Designing a nanobody against a SnoaL-like protein

How do you grip a surface where greasy side chains lie among charges and exposed backbone? A binder must cover the nonpolar parts without leaving polar groups cut off from both water and partners. That is the problem at this site on a SnoaL-like domain-containing protein from Actinomycetes, which combines a loop bearing phenylalanine and arginine, nonpolar strand residues, and a helix carrying a glutamate.

The target sequence: MSTDIKNKVLTCLELSGKGDFDALAPLLREDYVDHGLPFRTSTRAEWIAVARELPFPEMQIDIRRLVAEGDYVTMLSRRRLPTAGLDIAVADVFRLQDGLIAERWEVVEPVPDADAPDPVAGL

The starting nanobody: QWQLVESGGGLVQAGGSLRLSCTASGFSVDDVNMGWYRQTAGNEREWVAFITYFDNELYADSVKGRFTISRDNAKNTVYLQMNSLKPEDTAVYYCAADDQANDYQSWGQGTPVTVSS

Predicted structure:
């Protein structure tokens, strides 16, 4: 159970990094809700329409922890997008329902410069 | 109550420029994520540009390099500078605010932009 839902999240990350939203879509529920950046979306179709335009293939994601409990997966990561000057530490929480990703929250800590402490250091 | 008022739309020749403004009331534009969407008749809204509360700018591929989002905190206003306009940019443009901390979104009324060939 917990290995399966962790793998579901990792597969979605891999597919978004490839820009393969046709393969990604069936891993999300039709009523998928995303509370994260750029804007909250209330359906799978709405989220994918935004996501296709975002530079996910250029995003550098360094996963520091991936933990599952019950129907939830928490991912701690450092994410960089040099073309947009983005450098953030992120806690993602995913909720699974019926074997599909149903909902996502994110907590973001901006890293303002190269000398700033890594908020997820040692994880 | 949160309110967003767009302005600056109009008719422009292809290759021209427009600057859209979005003035907010009820909240500060530097406390939330702000964005621009556009919509043509019979279609769903299309995301255009986004500025985070920590000043990172993101753009849809269709407008990257031509459009610039910016924020003037003193005027509580977000701008969309649209350069090298194409007929395909013709749409009603909407300003949006997203307060992720309180799970709340607000939308403006829209400002129409027409780009003639």
């Amino acid at each position: 159970m917990s290995t399966d839902i962790k793998n579901k999240v990792l597969t979605c990350l891999e597919l978004s990094g490839k820009g393969d939203f046709d393969a990604l879509a069936p891993l999300l529920r039709e009523d998928y809700v995303d509370h994260g950046l750029p804007f909250r979306t209330s359906t799978r179709a709405e989220w994918i329409a935004v996501a296709r335009e975002l530079p996910f293939p250029e995003m550098q994601i360094d996963i520091r922890r991936l933990v599952a409990e019950g129907d939830y997966v928490t991912m701690l990561s450092r994410r960089r997008l040099p073309t947009a000057g983005l450098d953030i530490a992120v806690a993602d929480v995913f909720r699974l329902q019926d074997g599909l990703i149903a909902e996502r929250w994110e907590v973001v800590e901006p890293v303002p410069d190269a000398d700033a402490p890594d908020p997820v250091a040692g994880l | 109550q949160w309110q967003l008022v767009e302005s600056g739309g109009g008719l422009v020749q292809a290759g021209g420029s427009l600057r859209l403004s979005c003035t907010a009331s009820g909240f500060s534009v530097d406390d939330v994520n702000m964005g621009w969407y556009r919509q043509t008749a019979g279609n769903e809204r299309e995301w255009v540009a986004f500025i985070t509360y920590f000043d990172n700018e993101l753009y849809a591929d269709s407008v990257k390099g031509r459009f610039t989002i910016s924020r003037d905190n003193a005027k509580n206003t977000v701008y969309l500078q649209m350069n090298s306009l194409k007929p395909e940019d013709t749409a009603v443009y909407y300003c949006a605010a997203d307060d992720q901390a309180n799970d709340y979104q607000s939308w403006g009324q829209g400002t129409p932009v027409t780009v003639s060939s």

Nothing here is measured in a laboratory; every structure and every effect on binding is a model's prediction. Numbering runs sequentially along each chain, not by an antibody convention. All swaps are in the binder, and each mutant is compared with the parent sequence, the best design up to that point.

1. Problem: Binder Asn56, in CDR2, hydrogen-bonds to the backbone of target Ala84 and Gly85 and rests against target Leu86. Is predicted binding impaired by N56F? Solution: Not at all; it is predicted to be enhanced. Phe56 gives up the hydrogen bonds and lies against target Ala84 and Leu86, while binder Leu58 gains contact with target Pro55. Covering this nonpolar patch probably pays better than making bonds that water can also supply. This mutant becomes the parent sequence.

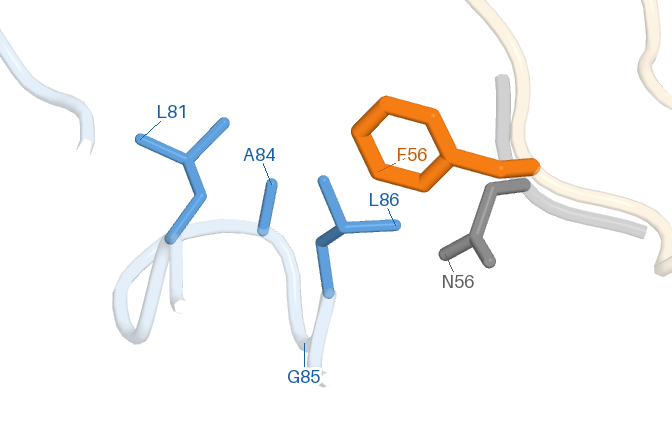
N56F beside target Leu81, Ala84, Gly85 and Leu86, with the old side chain gray, the new one orange and the target's residues blue. The close-ups each come from a single predicted structure, whose polar contacts are dashed; a bond that most other predictions lack is treated as absent in the text.

2. Problem: Binder Asn33, in CDR1, only grazes the target loop from Leu37 to Phe39, whereas binder Phe54 nestles among target Leu37, Leu86, Ile88, Val108 and Pro110. In which direction does N33Q+F54G push predicted binding? Solution: Steeply downward in the model, which finds no reliable bound arrangement. Glycine would leave that nonpolar cluster uncovered, a plausible cause, although the longer Gln33 may contribute.

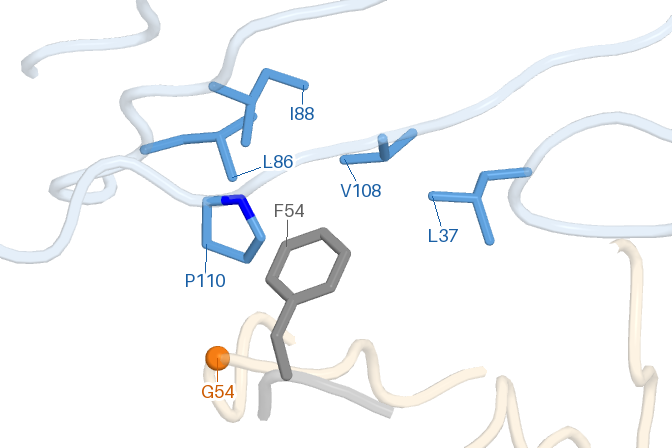
F54G among target Leu37, Leu86, Ile88, Val108 and Pro110.

3. Problem: In the binder's CDR3, Ala96 sits against target Phe39, and Ala97 just brushes it. Is the A96M+A97W mutant likely to gain or lose affinity? Solution: Likely to lose a great deal. No trustworthy complex emerges, so the new contacts are unknown. Perhaps the larger side chains crowd target Phe39 or disturb the base of CDR3.

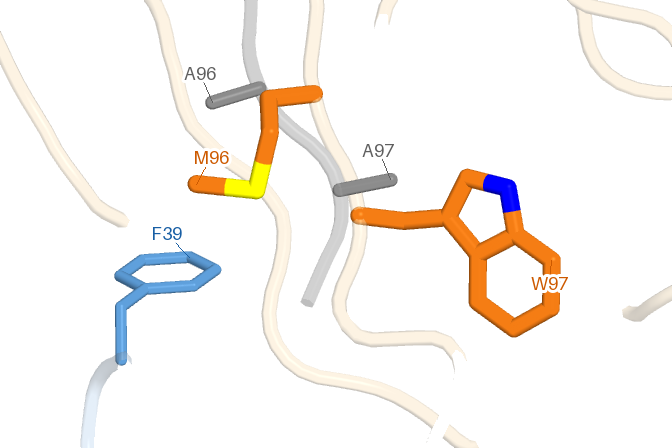
A96M+A97W next to target Phe39.

4. Problem: Binder Thr52, in CDR2, leans on target Leu37. Is modelled binding impaired by T52N? Solution: Yes, the prediction is severe impairment. Asn52 hardly reaches target Leu37, and binder Phe54 loses that leucine too, although binder Phe50 picks it up. This single swap suggests that threonine's branched shape and methyl group support the local packing in a way that a polar amide cannot.

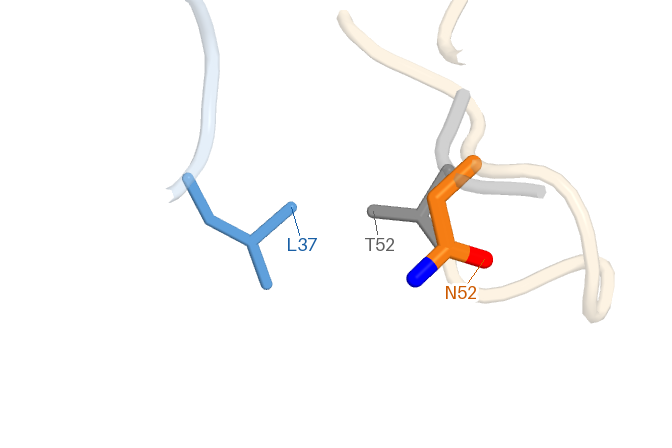
T52N beside target Leu37.

5. Problem: Binder Phe56 covers target Ala84 and Leu86, while binder Asp98 touches target Phe39 and hydrogen-bonds to the backbone of target Arg40. In which direction does F56E+D98K push computed binding? Solution: Far downward, by prediction, with no dependable placement of the nanobody. Glutamate would bring charge to a nonpolar patch, and lysine would put a positive charge near target Arg40. Either could be responsible.

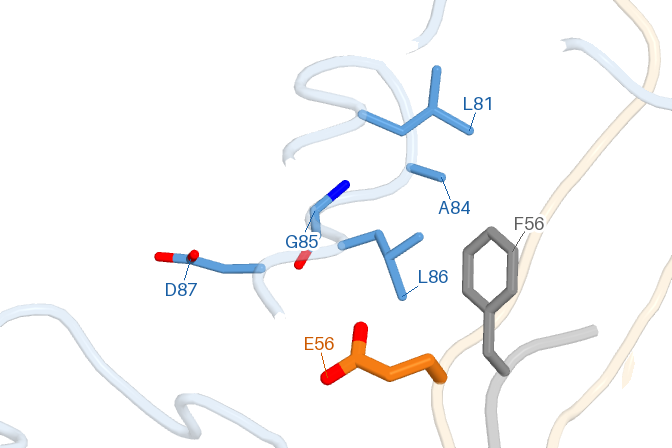
F56E with target Leu81, Ala84, Gly85, Leu86 and Asp87.

6. Problem: Consider the binder's CDR2 phenylalanines. Phe50 meets target Pro38 and Phe39, Phe54 occupies the cluster around target Ile88, and Phe56 covers target Ala84 and Leu86. Should we expect F50K+F54P+F56I to gain or lose affinity? Solution: Expect a large loss. The model cannot settle on a complex. Removing these rings together probably strips away much of the hydrophobic interface, and proline may also bend the loop, but the effects cannot be separated.

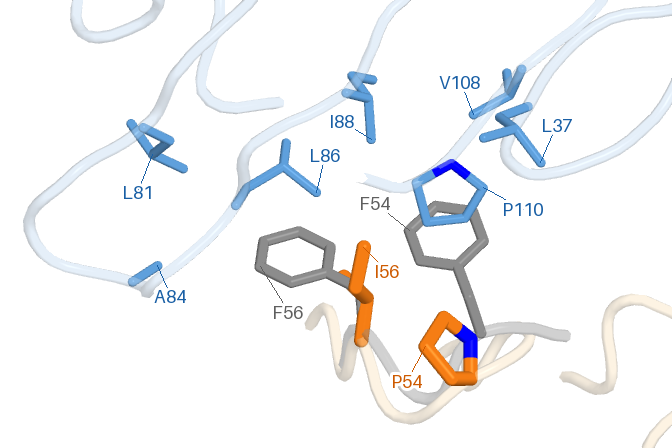
F54P+F56I, with the mutant laid onto the parent's pose, near target Leu37, Ala84, Leu86, Ile88, Val108 and Pro110.

7. Problem: Binder Tyr53 hydrogen-bonds to the backbone of target Val108, and binder Asp98 engages target Phe39 and Arg40. Binder Asp103 hydrogen-bonds to target His35 and forms a salt bridge with target Arg40. Is predicted binding impaired by Y53R+D98W+D103S? Solution: Yes, heavily, in the model, and the bound geometry is uncertain. Removing two acids near the target's arginine while adding a positive charge plausibly spoils the electrostatic match, though tryptophan's bulk could also matter.

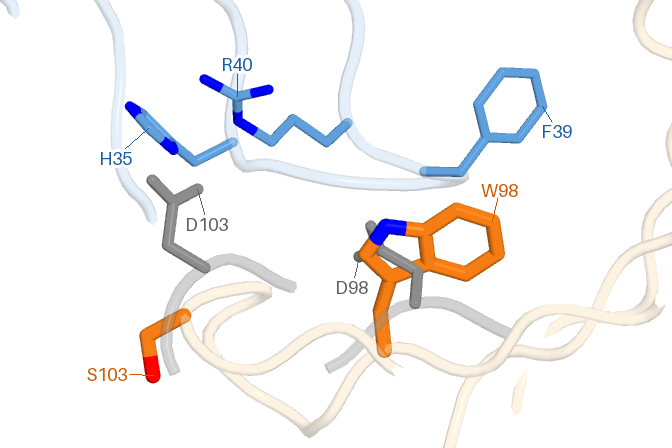
D98W+D103S beside target His35, Phe39 and Arg40.

8. Problem: Binder Asn33 skims target Leu37, Pro38 and Phe39, and binder Tyr104 has no lasting target contact. Binder Gln105 touches target Phe39 and hydrogen-bonds to the backbone of target Arg40. In which direction does N33T+Y104K+Q105T push modelled binding? Solution: Strongly upward, the model predicts. Both new threonines sit against target Phe39, while Lys104 only brushes target Arg40. Binder Phe50 gains target Val50, and binder Asp98 takes over from Asp103 in packing against target Arg40. Binder Trp47 and Leu58 lose target Leu54 and Pro55, respectively. Compact side chains may enclose the target's phenylalanine more snugly, but no swap can claim the gain alone. All three enter the parent sequence.

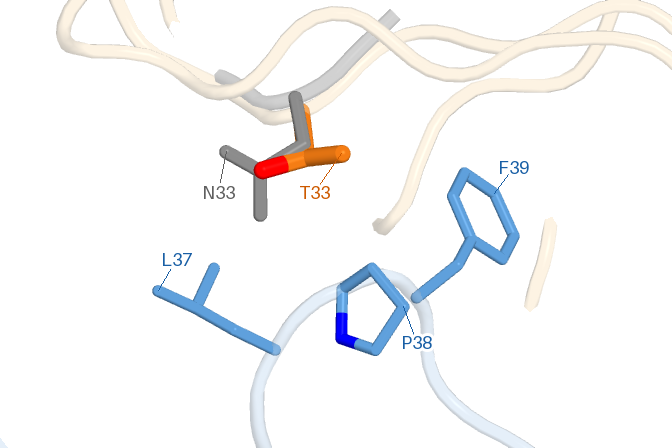
N33T beside target Leu37, Pro38 and Phe39.

9. Problem: Binder Leu58 lies against target Pro38 and Leu54. Is L58K likely to gain or lose affinity? Solution: Likely to lose it, and by a wide margin. Yet Lys58 hydrogen-bonds to the backbone of target Glu53 and touches target Leu54 and Pro55. Other contacts appear too, but binder Phe50 loses target Phe39 and Val50, and binder Asp98 loses its bond to the backbone of target Arg40. Accommodating lysine seems to disturb contacts worth more than those it adds.

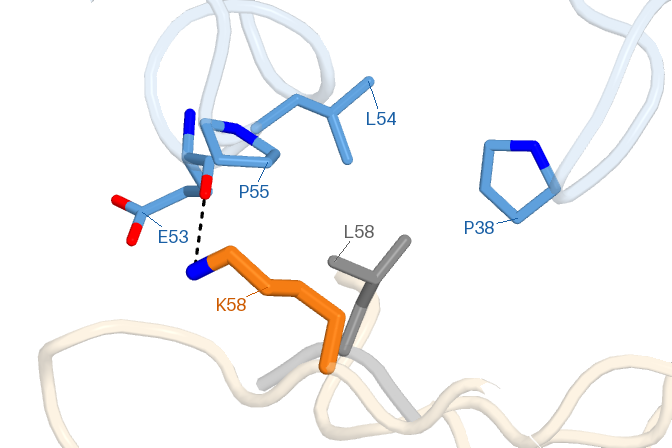
L58K among target Pro38, Glu53, Leu54 and Pro55.

10. Problem: In the current parent sequence, binder Tyr53 makes only glancing contact with target Leu37 and Val108, and binder Asp55 has no consistent target partner. Is computed binding impaired by Y53F+D55G? Solution: No, the model has it enhanced. Phe53 rests on target Pro110, Gly55 still has no partner, and binder Thr33 gains packing against target Pro38. Losing the hydroxyl may suit this nonpolar surface, or glycine may let the CDR2 turn relax. Both swaps are carried forward.

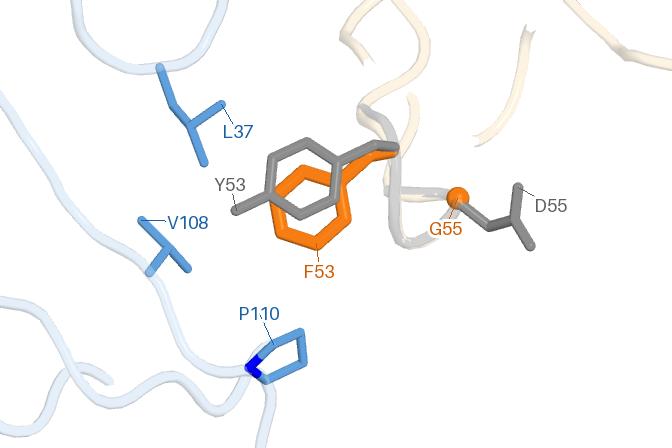
Y53F+D55G with target Leu37, Val108 and Pro110.

11. Problem: Binder Phe53 touches target Pro110, binder Phe56 covers target Ala84 and Leu86, and binder Thr105 meets target Phe39. In which direction does F53Y+F56Y+T105S push predicted binding? Solution: The prediction moves downward. Tyr53 trades the proline for a hydrogen bond to the backbone of target Val108, Tyr56 keeps the same partners, and Ser105 touches target Phe39 and Arg40. Binder Phe50 loses target Val50. Reduced nonpolar packing may be the cost, though the contacts single out no culprit.

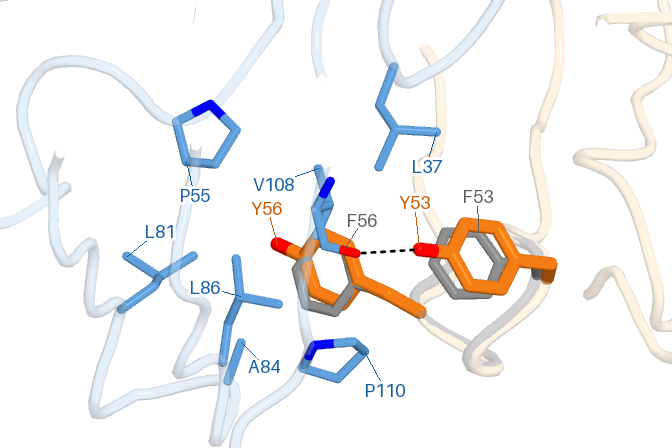
F53Y+F56Y near target Leu37, Ala84, Leu86, Val108 and Pro110.

12. Problem: Binder Ala97 scarcely meets target Phe39. Binder Asp98 lies against target Phe39 and Arg40, holding the latter by a backbone hydrogen bond and a salt bridge. Would you expect A97L+D98G to gain or lose affinity? Solution: A large loss is expected. Leu97 finds no stable target contact, and Gly98 merely skims the loop. Binder Thr33 loses target Phe39 and a hydrogen bond to the backbone of target Pro38. Gains elsewhere, including a salt bridge from binder Lys64 to target Glu53, apparently cannot replace the hold on this loop.

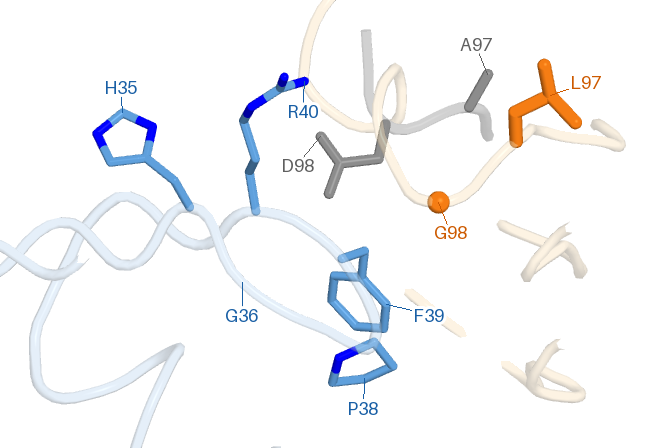
A97L+D98G beside target His35, Gly36, Pro38, Phe39 and Arg40.

13. Problem: Binder Thr33 fits against target Pro38 and Phe39 and hydrogen-bonds to that proline's backbone. Binder Gln100 bonds to the backbone of target His35, and binder Lys104 grazes target Arg40. Is modelled binding impaired by T33W+Q100N+K104D? Solution: Yes, it is predicted to suffer badly, and no convincing complex forms. Tryptophan may be too large for threonine's niche, and the shorter Asn100 may miss its partner. The charge reversal's share is unknown.

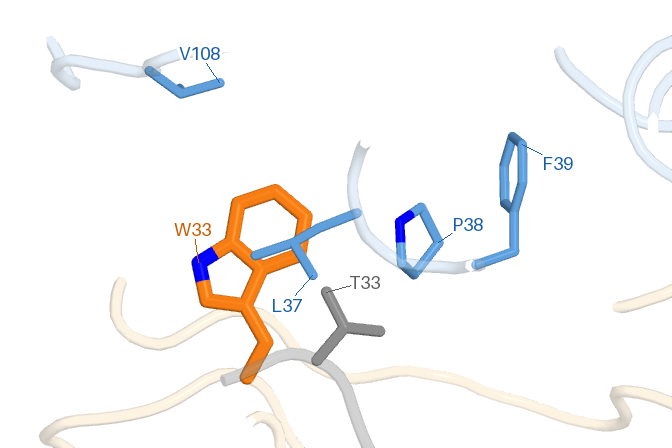
T33W with target Leu37, Pro38, Phe39 and Val108.

14. Problem: Binder Thr33 and Thr105 both contact target Phe39, while binder Phe54 spans the target's cluster from Leu37 to Pro110. In which direction does T33K+F54T+T105D push computed binding? Solution: Sharply downward in the model, with no credible docking. Two charges beside the target's phenylalanine would probably be costly to bury, and threonine would cover much less of the cluster than a ring does.

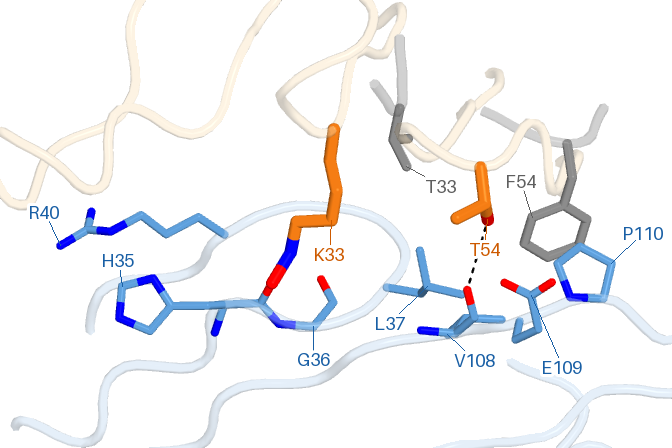
T33K+F54T near target His35, Leu37, Arg40, Val108 and Pro110.

15. Problem: Binder Phe54 contacts target Leu37, Leu86, Ile88, Val108 and Pro110. Is the F54W mutant likely to gain or lose affinity? Solution: Likely to lose much of it. Trp54 retains only target Leu37 and leaves all those strand residues behind. With the position changed on its own, we can infer that being aromatic is not enough here; the size and shape of the ring seem to matter.

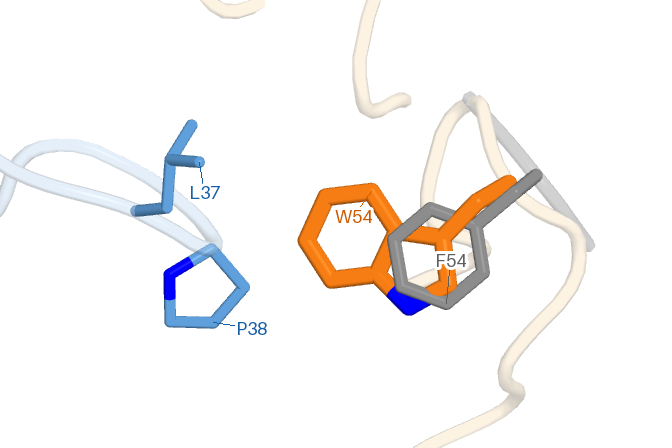
F54W, with the parent binder laid onto the mutant's pose, beside target Leu37 and Pro38.

16. Problem: Binder Phe56 rests on target Ala84 and Leu86, binder Asp99 brushes target Arg40, and binder Thr105 touches target Phe39. Is predicted binding impaired by F56N+D99S+T105S? Solution: Yes, greatly, by the model's estimate. Asn56 keeps only target Leu86, while the serines retain their predecessors' contacts. Binder Gln100 shifts from target His35 to Gly36, Leu37 and Glu106, and binder Thr33 and Phe50 lose target Phe39 and Val50, respectively. Undoing the first mutant's swap probably contributes, although the serines may add to the damage.

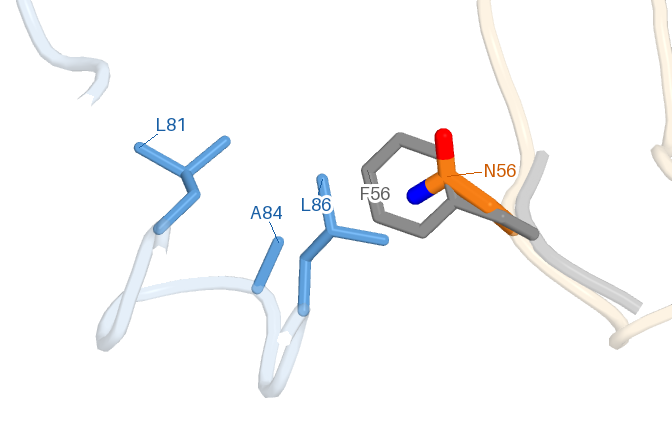
F56N beside target Leu81, Ala84 and Leu86.

17. Problem: Binder Phe53 meets target Pro110, binder Ala97 lightly touches target Phe39, and binder Asp98 holds target Phe39 and Arg40. In which direction does F53M+A97F+D98G push modelled binding? Solution: A long way downward, the model predicts, leaving no reliable structure to inspect. As in mutant 12, a larger residue 97 accompanies the removal of Asp98, so crowding and a lost salt bridge both remain possible. The methionine's effect is unresolved.

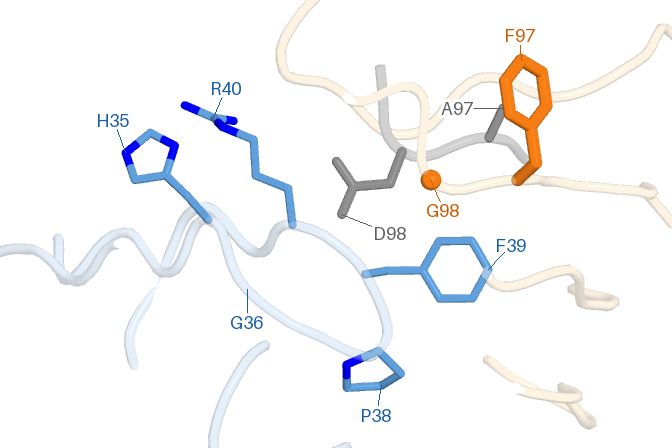
A97F+D98G near target His35, Gly36, Pro38, Phe39 and Arg40.

The best design overall is mutant 10, which carries N33T+Y53F+D55G+N56F+Y104K+Q105T. It is predicted to bind far better than the starting nanobody, and its interface is modelled with confidence.

Its sequence: QWQLVESGGGLVQAGGSLRLSCTASGFSVDDVTMGWYRQTAGNEREWVAFITFFGFELYADSVKGRFTISRDNAKNTVYLQMNSLKPEDTAVYYCAADDQANDKTSWGQGTPVTVSS

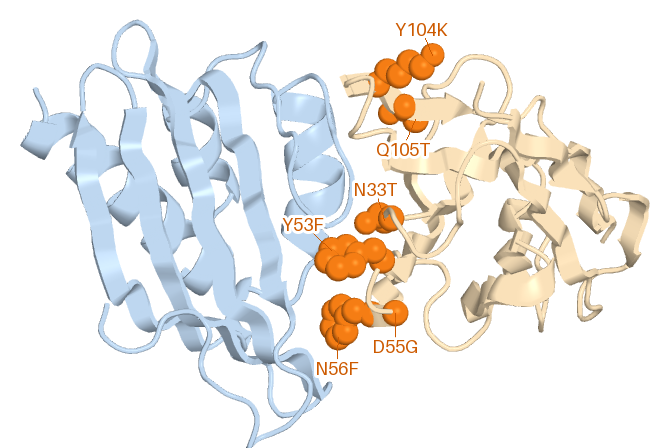
The whole final complex, with the target pale blue, the binder pale orange and the side chains that differ from the start as orange spheres.

So what does this target want from a binder? Over its nonpolar strands and their neighbouring loops, the predictions favor phenylalanines in CDR2. Single swaps support Phe54 over tryptophan in the cluster around target Ile88, and Phe56 over asparagine against target Ala84 and Leu86. They also support keeping binder Thr52 and Leu58. Binder Phe53, on target Pro110, is favored together with Gly55.

Around target Pro38 and Phe39, the predictions favor a close enclosure, built from the binder's aromatic Tyr37 and Phe50 and its small Thr33, Ala96 and Thr105. Beside it they favor polar partners: binder Asp98 and Asp103 for target Arg40, and binder Gln100 and Asp103 for target His35. These preferences rest on modelled contacts and combined swaps, so they are less certain position by position. Binder Trp47 and Asp61 meet the target helix, but no mutant tests them.

The predictions disfavor mutants that bring charge onto the nonpolar patches, add bulk at binder positions 33, 96 or 97, replace Phe54, or remove Asp98. They also give little reason to trade well-fitted nonpolar packing for an extra hydrogen bond.